The binder, a 64-residue minibinder, covers a patch of strands, loops and a stretch of helix on pyridoxamine 5'-phosphate oxidase from a Chloroflexota bacterium. Basic side chains cluster at one end of the patch and aromatic ones at the other, with the binder's third helix lying between them. Every structure and binding outcome described here comes from computational prediction, not from experiment.

Target sequence: MNVISTEAQKRLETEQNIWMGSVRPDGRPHLAPIWFVWEAGKIYVSTDPKSVKAHNIQSNPRVVMALESGLKPVICEGSAETVSAPWPEEIIAAFLKKYEWDITKEEQYNQLIAITPDRWLVW

Starting binder, the first lead: SRRERRMKRKLLRELERIEKKFAGTKKAEKARELIARFKVLIAQAPEEDLPDVGELIFQTFSEL

Predicted starting complex, target first:
Amino acid sequence: MNVISTEAQKRLETEQNIWMGSVRPDGRPHLAPIWFVWEAGKIYVSTDPKSVKAHNIQSNPRVVMALESGLKPVICEGSAETVSAPWPEEIIAAFLKKYEWDITKEEQYNQLIAITPDRWLVW
Amino acid sequence: SRRERRMKRKLLRELERIEKKFAGTKKAEKARELIARFKVLIAQAPEEDLPDVGELIFQTFSEL
Repeated sequence: MNVISTEAQKRLETEQNIWMGSVRPDGRPHLAPIWFVWEAGKIYVSTDPKSVKAHNIQSNPRVVMALESGLKPVICEGSAETVSAPWPEEIIAAFLKKYEWDITKEEQYNQLIAITPDRWLVW
Repeated sequence: SRRERRMKRKLLRELERIEKKFAGTKKAEKARELIARFKVLIAQAPEEDLPDVGELIFQTFSEL
């Protein structure tokens, strides 16, 4: 597992959106931007359980995540898994701090997904 | 489909609520422009993508 730079970690902490790539059961890719937090070496997103991305990870947990810049890319490959309630307090706090968004009160975007990176592409 | 039409109507009502939220603010014109673009996206999107379109609407207007 590659260690990422302090600069890349700061960008994961502060940047608004990450692109999440996932694979449909038939192999067709899907890509969408999403709010995220970086906590304890993992990327967390909270999404609609009816979304394409939430459906995709049920059959194929492989994902790619990328910040927005093509000049200073931060890209990771990893595995996605749904986090069962009760959710860790530090993740709830991270979403509240970054987005003023209390994910425990969310009625629609209430599937918490943890992405564990296993390879980074950063330059 | 009946489910698809219901989902599209729900998203259009959400855009209406958003338009009212930004009315009278300095963001009103930009919100109106984005709403028009989302209406096109909603009309064209396959049923399976409509929850993701809703998520994009939520994020866009929360950031505005």

## Trial 1: F58L

With F58L, predicted binding is weaker. The binder's Phe58 rests against the target's aromatic Trp35, Trp101 and Tyr109, whereas leucine reaches only Tyr109. Leucine is also hydrophobic, but it probably lacks the length and broad face to cover this cluster. The starting design remains the current lead.

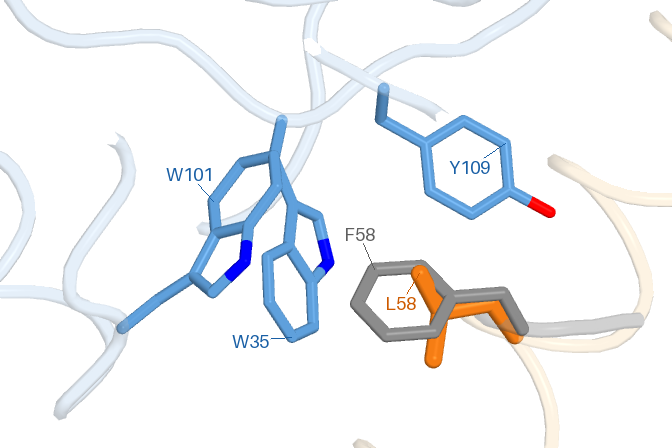
F58L beside target Trp35, Trp101 and Tyr109, with the old side chain gray, the new one orange and target residues blue. Dashes in these pictures mark polar contacts in a single prediction; a bond that most other predictions lack is treated as absent in the text.

## Trial 2: E55Q

E55Q is predicted to be helpful and gives a new lead. The binder's Glu55 forms a salt bridge with target Lys53 and a hydrogen bond to the backbone of target Asp48. Glutamine gives these up, bonds to the target's Ser46 backbone and packs against its Ile34, while keeping the hydrogen bonds to target Thr47 and Tyr109. An amide can donate hydrogen bonds as well as accept them, which may suit this site better than a charge. The gain comes even though the binder loses salt bridges to target Arg24 and Arg28.

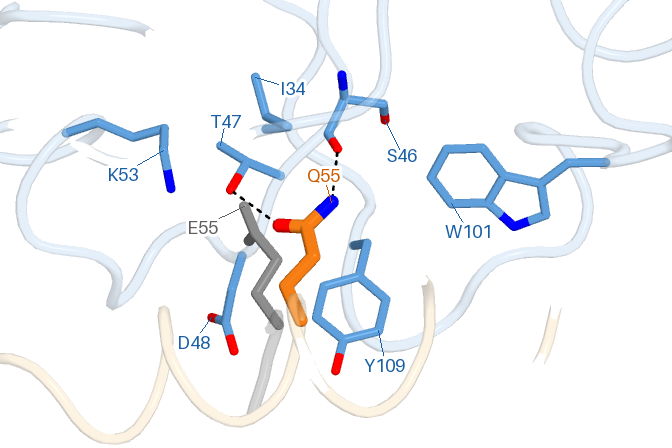
E55Q among target Ile34, Ser46, Thr47, Asp48, Lys53 and Tyr109.

## Trial 3: F58L

Repeated on the lead that carries Gln55, F58L is predicted to be harmful. Phenylalanine here touches target Trp101 and Tyr109, and leucine again keeps only Tyr109. The loss of Trp101 in both backgrounds suggests that this contact matters.

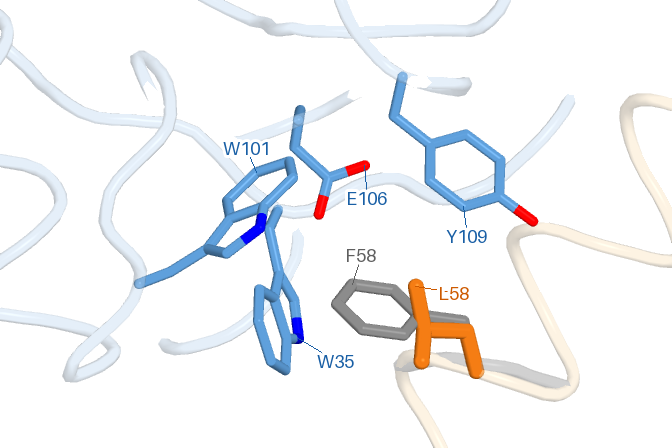
F58L near target Trp35, Trp101 and Tyr109.

## Trial 4: Q55I + Q59Y

Predicted binding is far weaker with Q55I + Q59Y. In the lead, the binder's Gln55 bonds to target Ser46 and Thr47, and its Gln59 to the backbone of target Trp35. Both amides disappear at once, and the model cannot place the variant reliably, so neither substitution can be singled out.

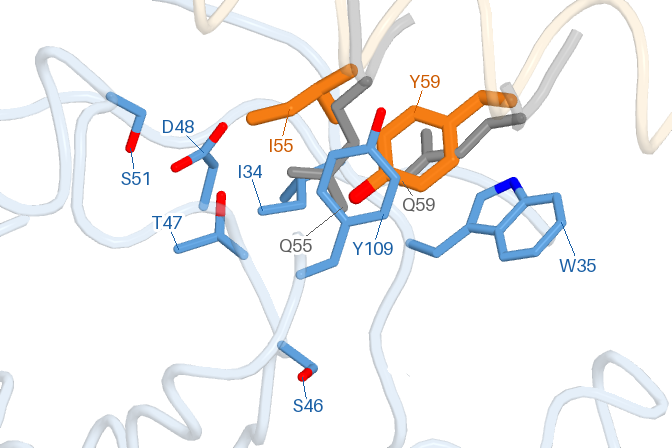
Q55I + Q59Y with target Ile34, Trp35, Ser46, Thr47 and Tyr109.

## Trial 5: D49Y + F58M

The pair D49Y + F58M makes predicted binding weaker. The binder's Asp49 only grazes the target, while tyrosine hydrogen-bonds to target Arg24 and leans on His30. Methionine at binder position 58 still reaches target Trp101 and Tyr109. A flexible chain may be a poor stand-in for a ring, but the contacts do not explain the decline, and either substitution could be responsible.

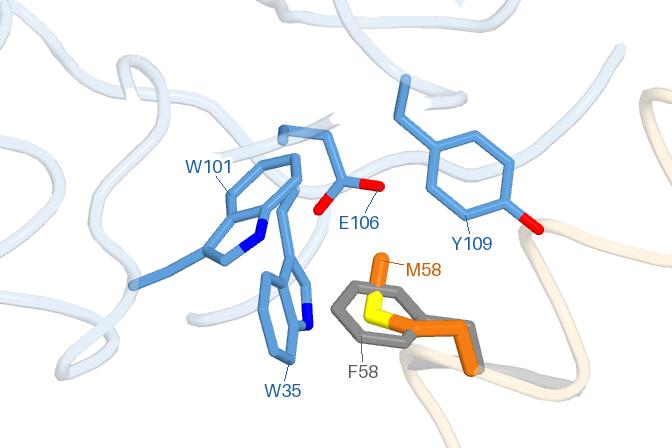
F58M beside target Trp35, Trp101 and Tyr109.

## Trial 6: Q55L

Q55L is predicted to be harmful. Leucine preserves the packing against target Ile34, Thr47 and Tyr109, along with the bond from the binder's backbone to Tyr109. Its side chain cannot hydrogen-bond to target Ser46 or Thr47, however, so filling the space appears to be only part of this position's job.

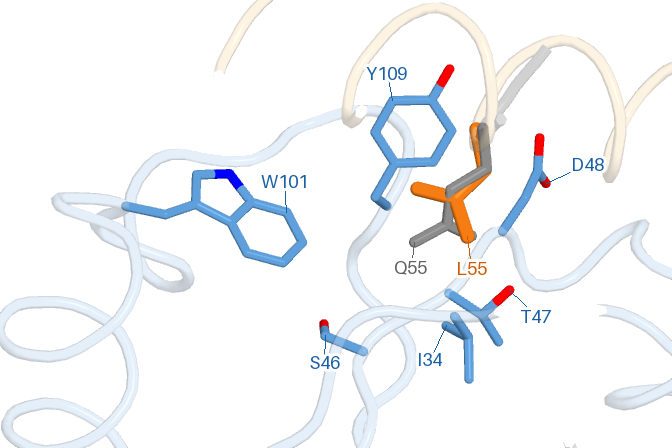
Q55L among target Ile34, Ser46, Thr47 and Tyr109.

## Trial 7: D52S + G54Y

With D52S + G54Y, predicted binding becomes much weaker. The lead's Asp52 pairs with target Lys53 and bonds to the backbone of target Val52, while the backbone of its Gly54 bonds to target Tyr109. Serine removes a charge, and tyrosine adds bulk where there was no side chain. Either could disturb the fit, but no dependable bound structure emerges to show which.

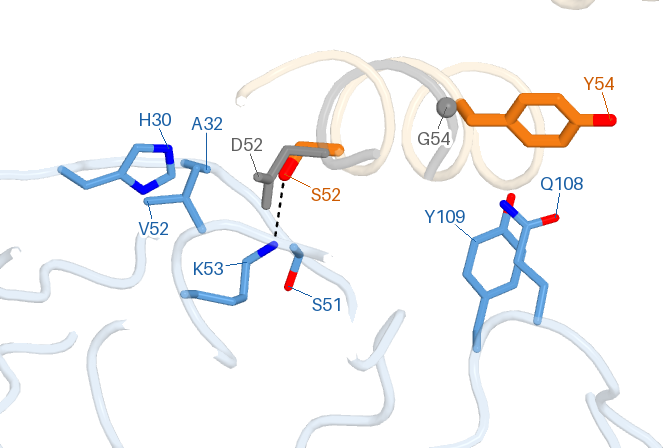
D52S + G54Y near target Ser51, Val52, Lys53 and Tyr109.

## Trial 8: D49N + F58L

D49N + F58L is predicted to be very harmful. Like the aspartate it replaces, the binder's Asn49 only brushes target Arg24, His30 and Val52, and Leu58 once more misses target Trp101. The drop exceeds that of F58L alone. Losing a negative charge near Arg24 might contribute, though the contacts do not account for the difference.

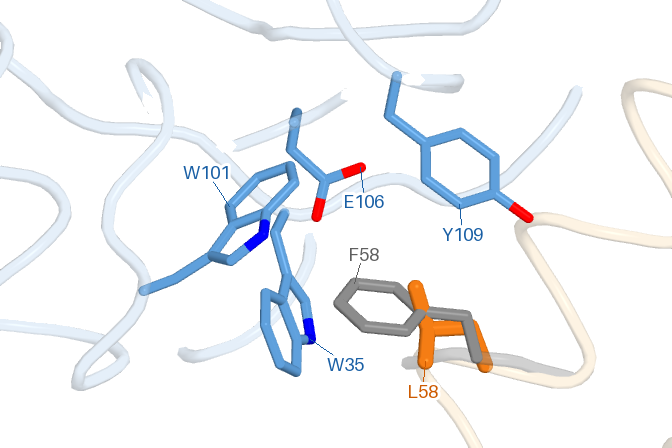
F58L with target Trp35, Trp101 and Tyr109.

## Trial 9: E48K + Q55I

Predicted binding is much weaker for E48K + Q55I. Lysine at binder position 48 loses the salt bridge to target Arg24 and brings a positive charge near target Lys50. The binder's Ile55 lies against target Asp48 and Tyr109, without the bonds to Ser46 and Thr47. Both changes look unfavorable, and their shares cannot be separated.

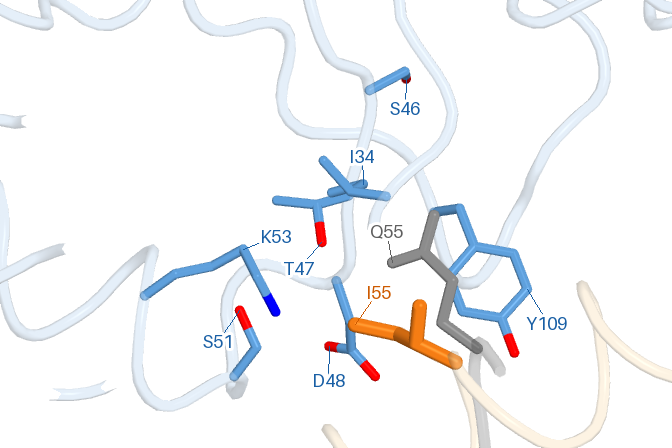
Q55I among target Ser46, Thr47, Asp48 and Tyr109.

## Trial 10: D52Y + F58Y

Combining D52Y + F58Y leaves predicted binding far weaker. The first substitution puts a large neutral ring in place of the acid that pairs with target Lys53. The second adds a hydroxyl to the ring that meets target Trp101 and Tyr109. The binder's placement is too uncertain to tell whether either tyrosine would be tolerated alone.

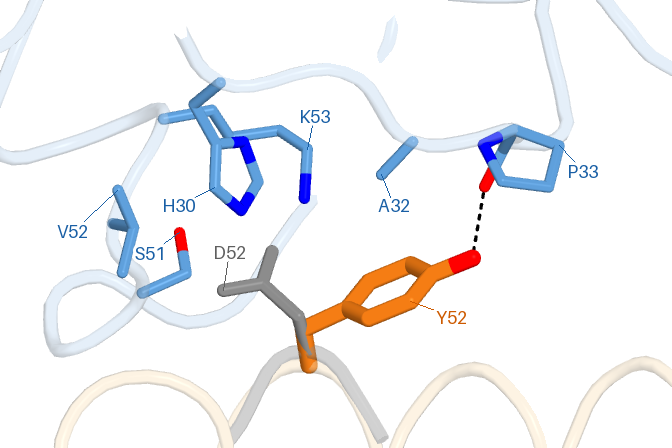
D52Y near target His30, Ser51, Val52 and Lys53.

## Trial 11: Q55Y

For Q55Y, predicted binding is weaker. Tyrosine keeps the packing on target Ile34, Thr47 and Tyr109, but hydrogen-bonds to the backbone of target Trp35 instead of to Ser46 and Thr47. The binder's Gln59 loses its own bond to that backbone and bonds to target Asn17. Polarity alone seems insufficient at position 55, where the partners it reaches also appear to count.

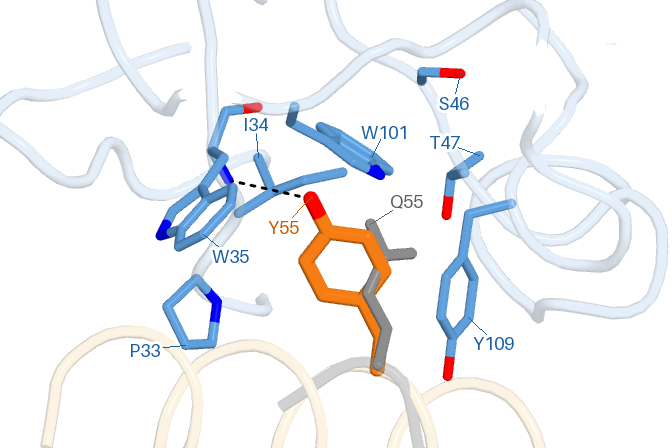
Q55Y among target Ile34, Trp35, Ser46, Thr47 and Tyr109.

## Trial 12: P51E

P51E is predicted to be harmless, though it brings no gain and is not kept. Glutamate lies against target Asp48, Lys50 and Ser51, just as the binder's proline does. The neighboring binder Asp52 exchanges its contacts with target Ser51 and Val52 for a hydrogen bond to His30. The proline ring itself appears dispensable.

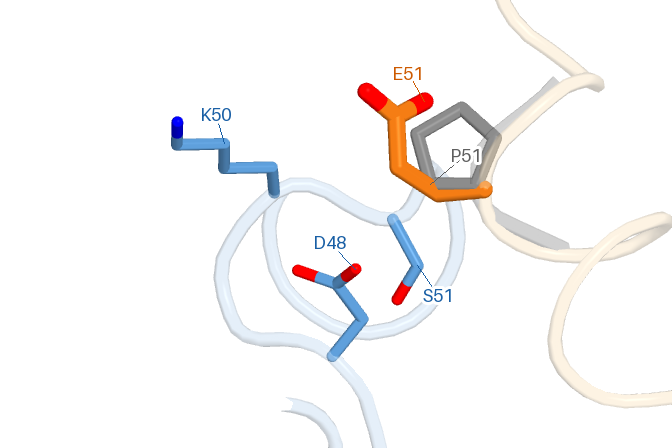
P51E against target Asp48, Lys50 and Ser51.

## Trial 13: P51S

The substitution P51S is predicted to be harmful. Serine touches target Asp48 but no longer Lys50 or Ser51. Since proline and glutamate both cover this loop and fare alike, binder position 51 probably needs enough side chain to span it.

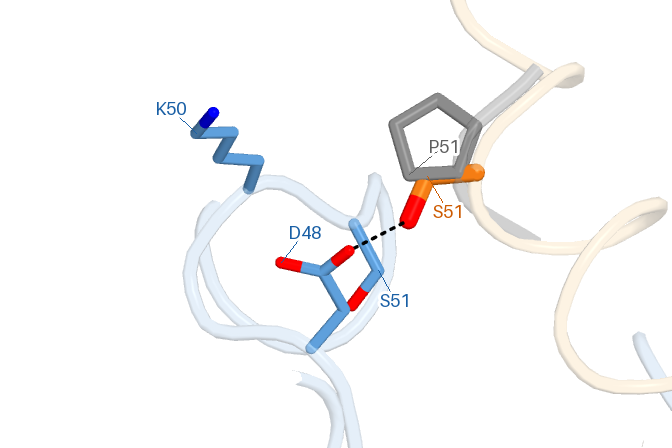
P51S beside target Asp48, Lys50 and Ser51.

## Trial 14: Q55M

Q55M makes predicted binding far weaker. Methionine retains contact with target Tyr109, but loses the hydrogen bonds to target Ser46 and Thr47 and the packing on Ile34 and Thr47. Leucine keeps that packing, which may be why it costs less.

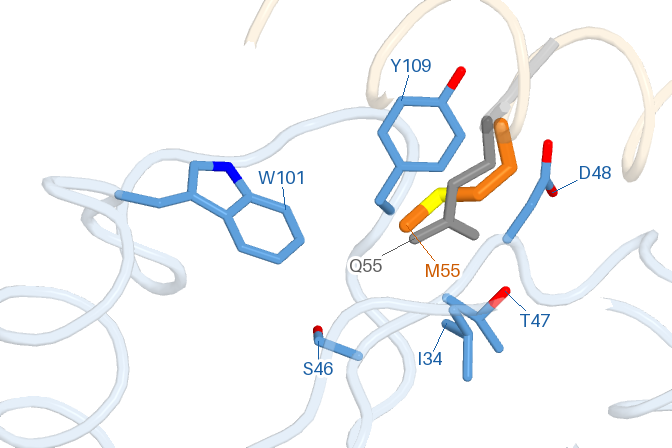
Q55M near target Ile34, Ser46, Thr47 and Tyr109.

## Trial 15: D52N

Predicted binding is essentially unchanged by D52N, and the lead keeps its aspartate. Asparagine gives up the salt bridge to target Lys53 and the contacts with target Ser51 and Val52, but hydrogen-bonds to Lys53 and His30. A neutral polar group can apparently stand in for the charge here.

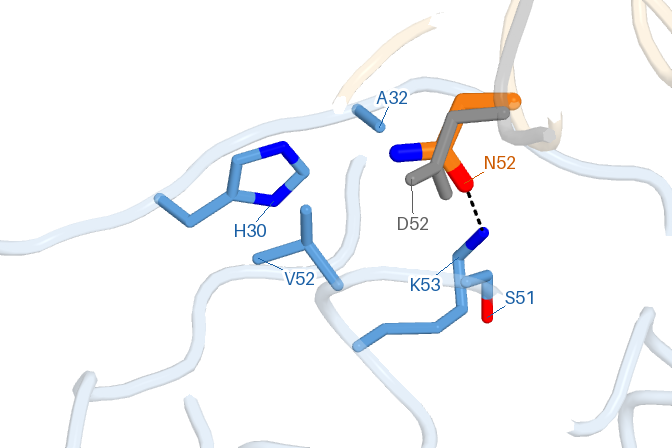
D52N among target His30, Ser51, Val52 and Lys53.

## Trial 16: A31V + Q55E

A31V + Q55E is predicted to be strongly harmful. The binder's Glu55 regains its salt bridge to target Lys53 but loses target Ser46 and Ile34, reversing the exchange in trial 2. Binder position 31, in the second helix, has no consistent target contact with either side chain. Valine is less favorable in helices than alanine and might add an indirect cost, but it is not tested alone.

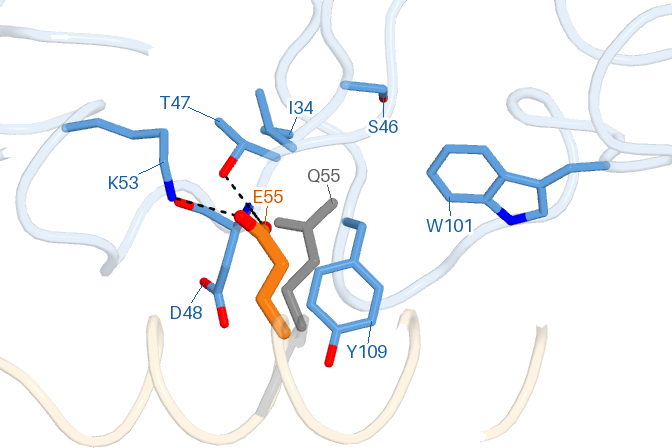
Q55E with target Ile34, Ser46, Thr47, Asp48 and Lys53.

## Trial 17: L56Y

With L56Y, predicted binding is stronger. The lead's Leu56 hardly reaches target Pro33, whereas tyrosine settles against both Ala32 and Pro33. Aromatic rings pack well on proline, and the larger side chain probably covers surface that leucine leaves unused. Elsewhere, binder Asp52 gains contact with target Val52, and binder Glu63 bonds to target Asn17. Tyr56 joins Gln55 in the current lead.

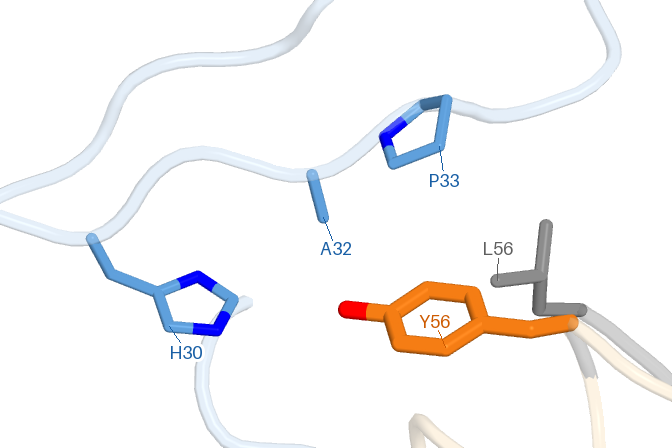
L56Y beside target His30, Ala32 and Pro33.

## Trial 18: P46E + E63M

P46E + E63M is predicted to be helpful, and both substitutions are kept. The binder's Glu63 hydrogen-bonds to target Asn17 and Trp35. Methionine drops those bonds, stays against Trp35 and adds packing on target Gln16, so a nonpolar chain may suit this edge. Binder position 46 sits in a loop and makes no lasting target contact before or after. An indirect effect there remains possible, so the credit belongs to the pair.

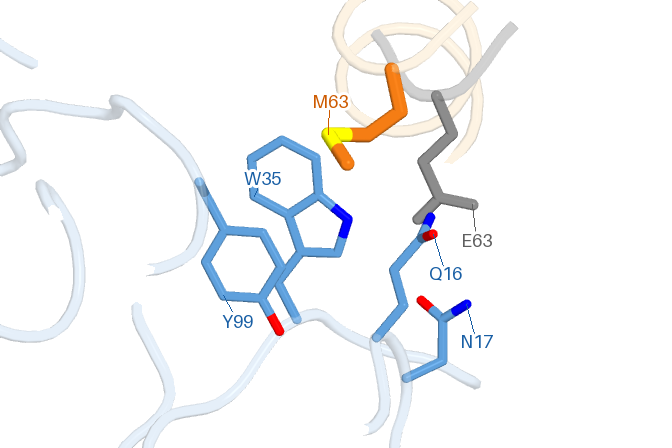
E63M among target Gln16, Asn17 and Trp35.

## What the target favors

The best design carries P46E, E55Q, L56Y and E63M. Its interface is modelled with confidence, and its predicted binding is far stronger than that of the starting binder.

Final sequence: SRRERRMKRKLLRELERIEKKFAGTKKAEKARELIARFKVLIAQAEEEDLPDVGQYIFQTFSML

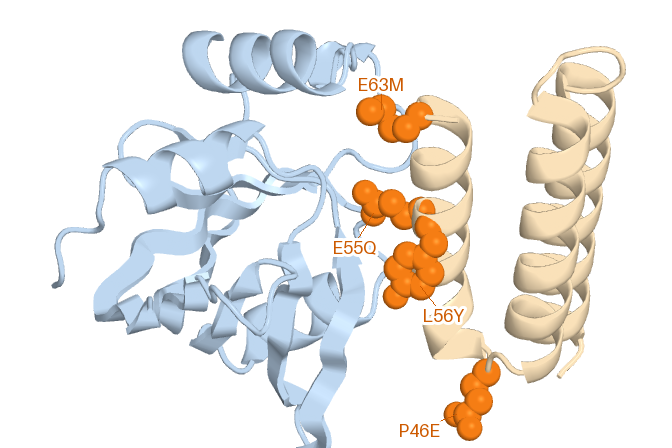
The final complex, with the target pale blue, the binder pale orange and side chains that differ from the start shown as orange spheres.

The predictions favor an interface carried by the binder's third helix. Position 55 does best with glutamine, which bonds to target Ser46 and Thr47 while packing on Ile34 and Tyr109. Phenylalanine is preferred at binder position 58, against target Trp101 and Tyr109, and tyrosine at position 56, over target Ala32 and Pro33.

Toward the basic end, binder position 51 accepts proline or glutamate, which both span the target loop, and position 52 accepts aspartate or asparagine facing target Lys53. At the other end, the binder's Gln59, Ser62 and Met63 gather around target Trp35, with methionine supported only in combination with Glu46.

The predictions argue against nonpolar, aromatic or acidic replacements for the binder's Gln55, against leucine at position 58 and against serine at position 51. Replacing its Glu48, Asp49, Gly54 or Gln59 also calls for caution, although those positions change only within unfavorable pairs.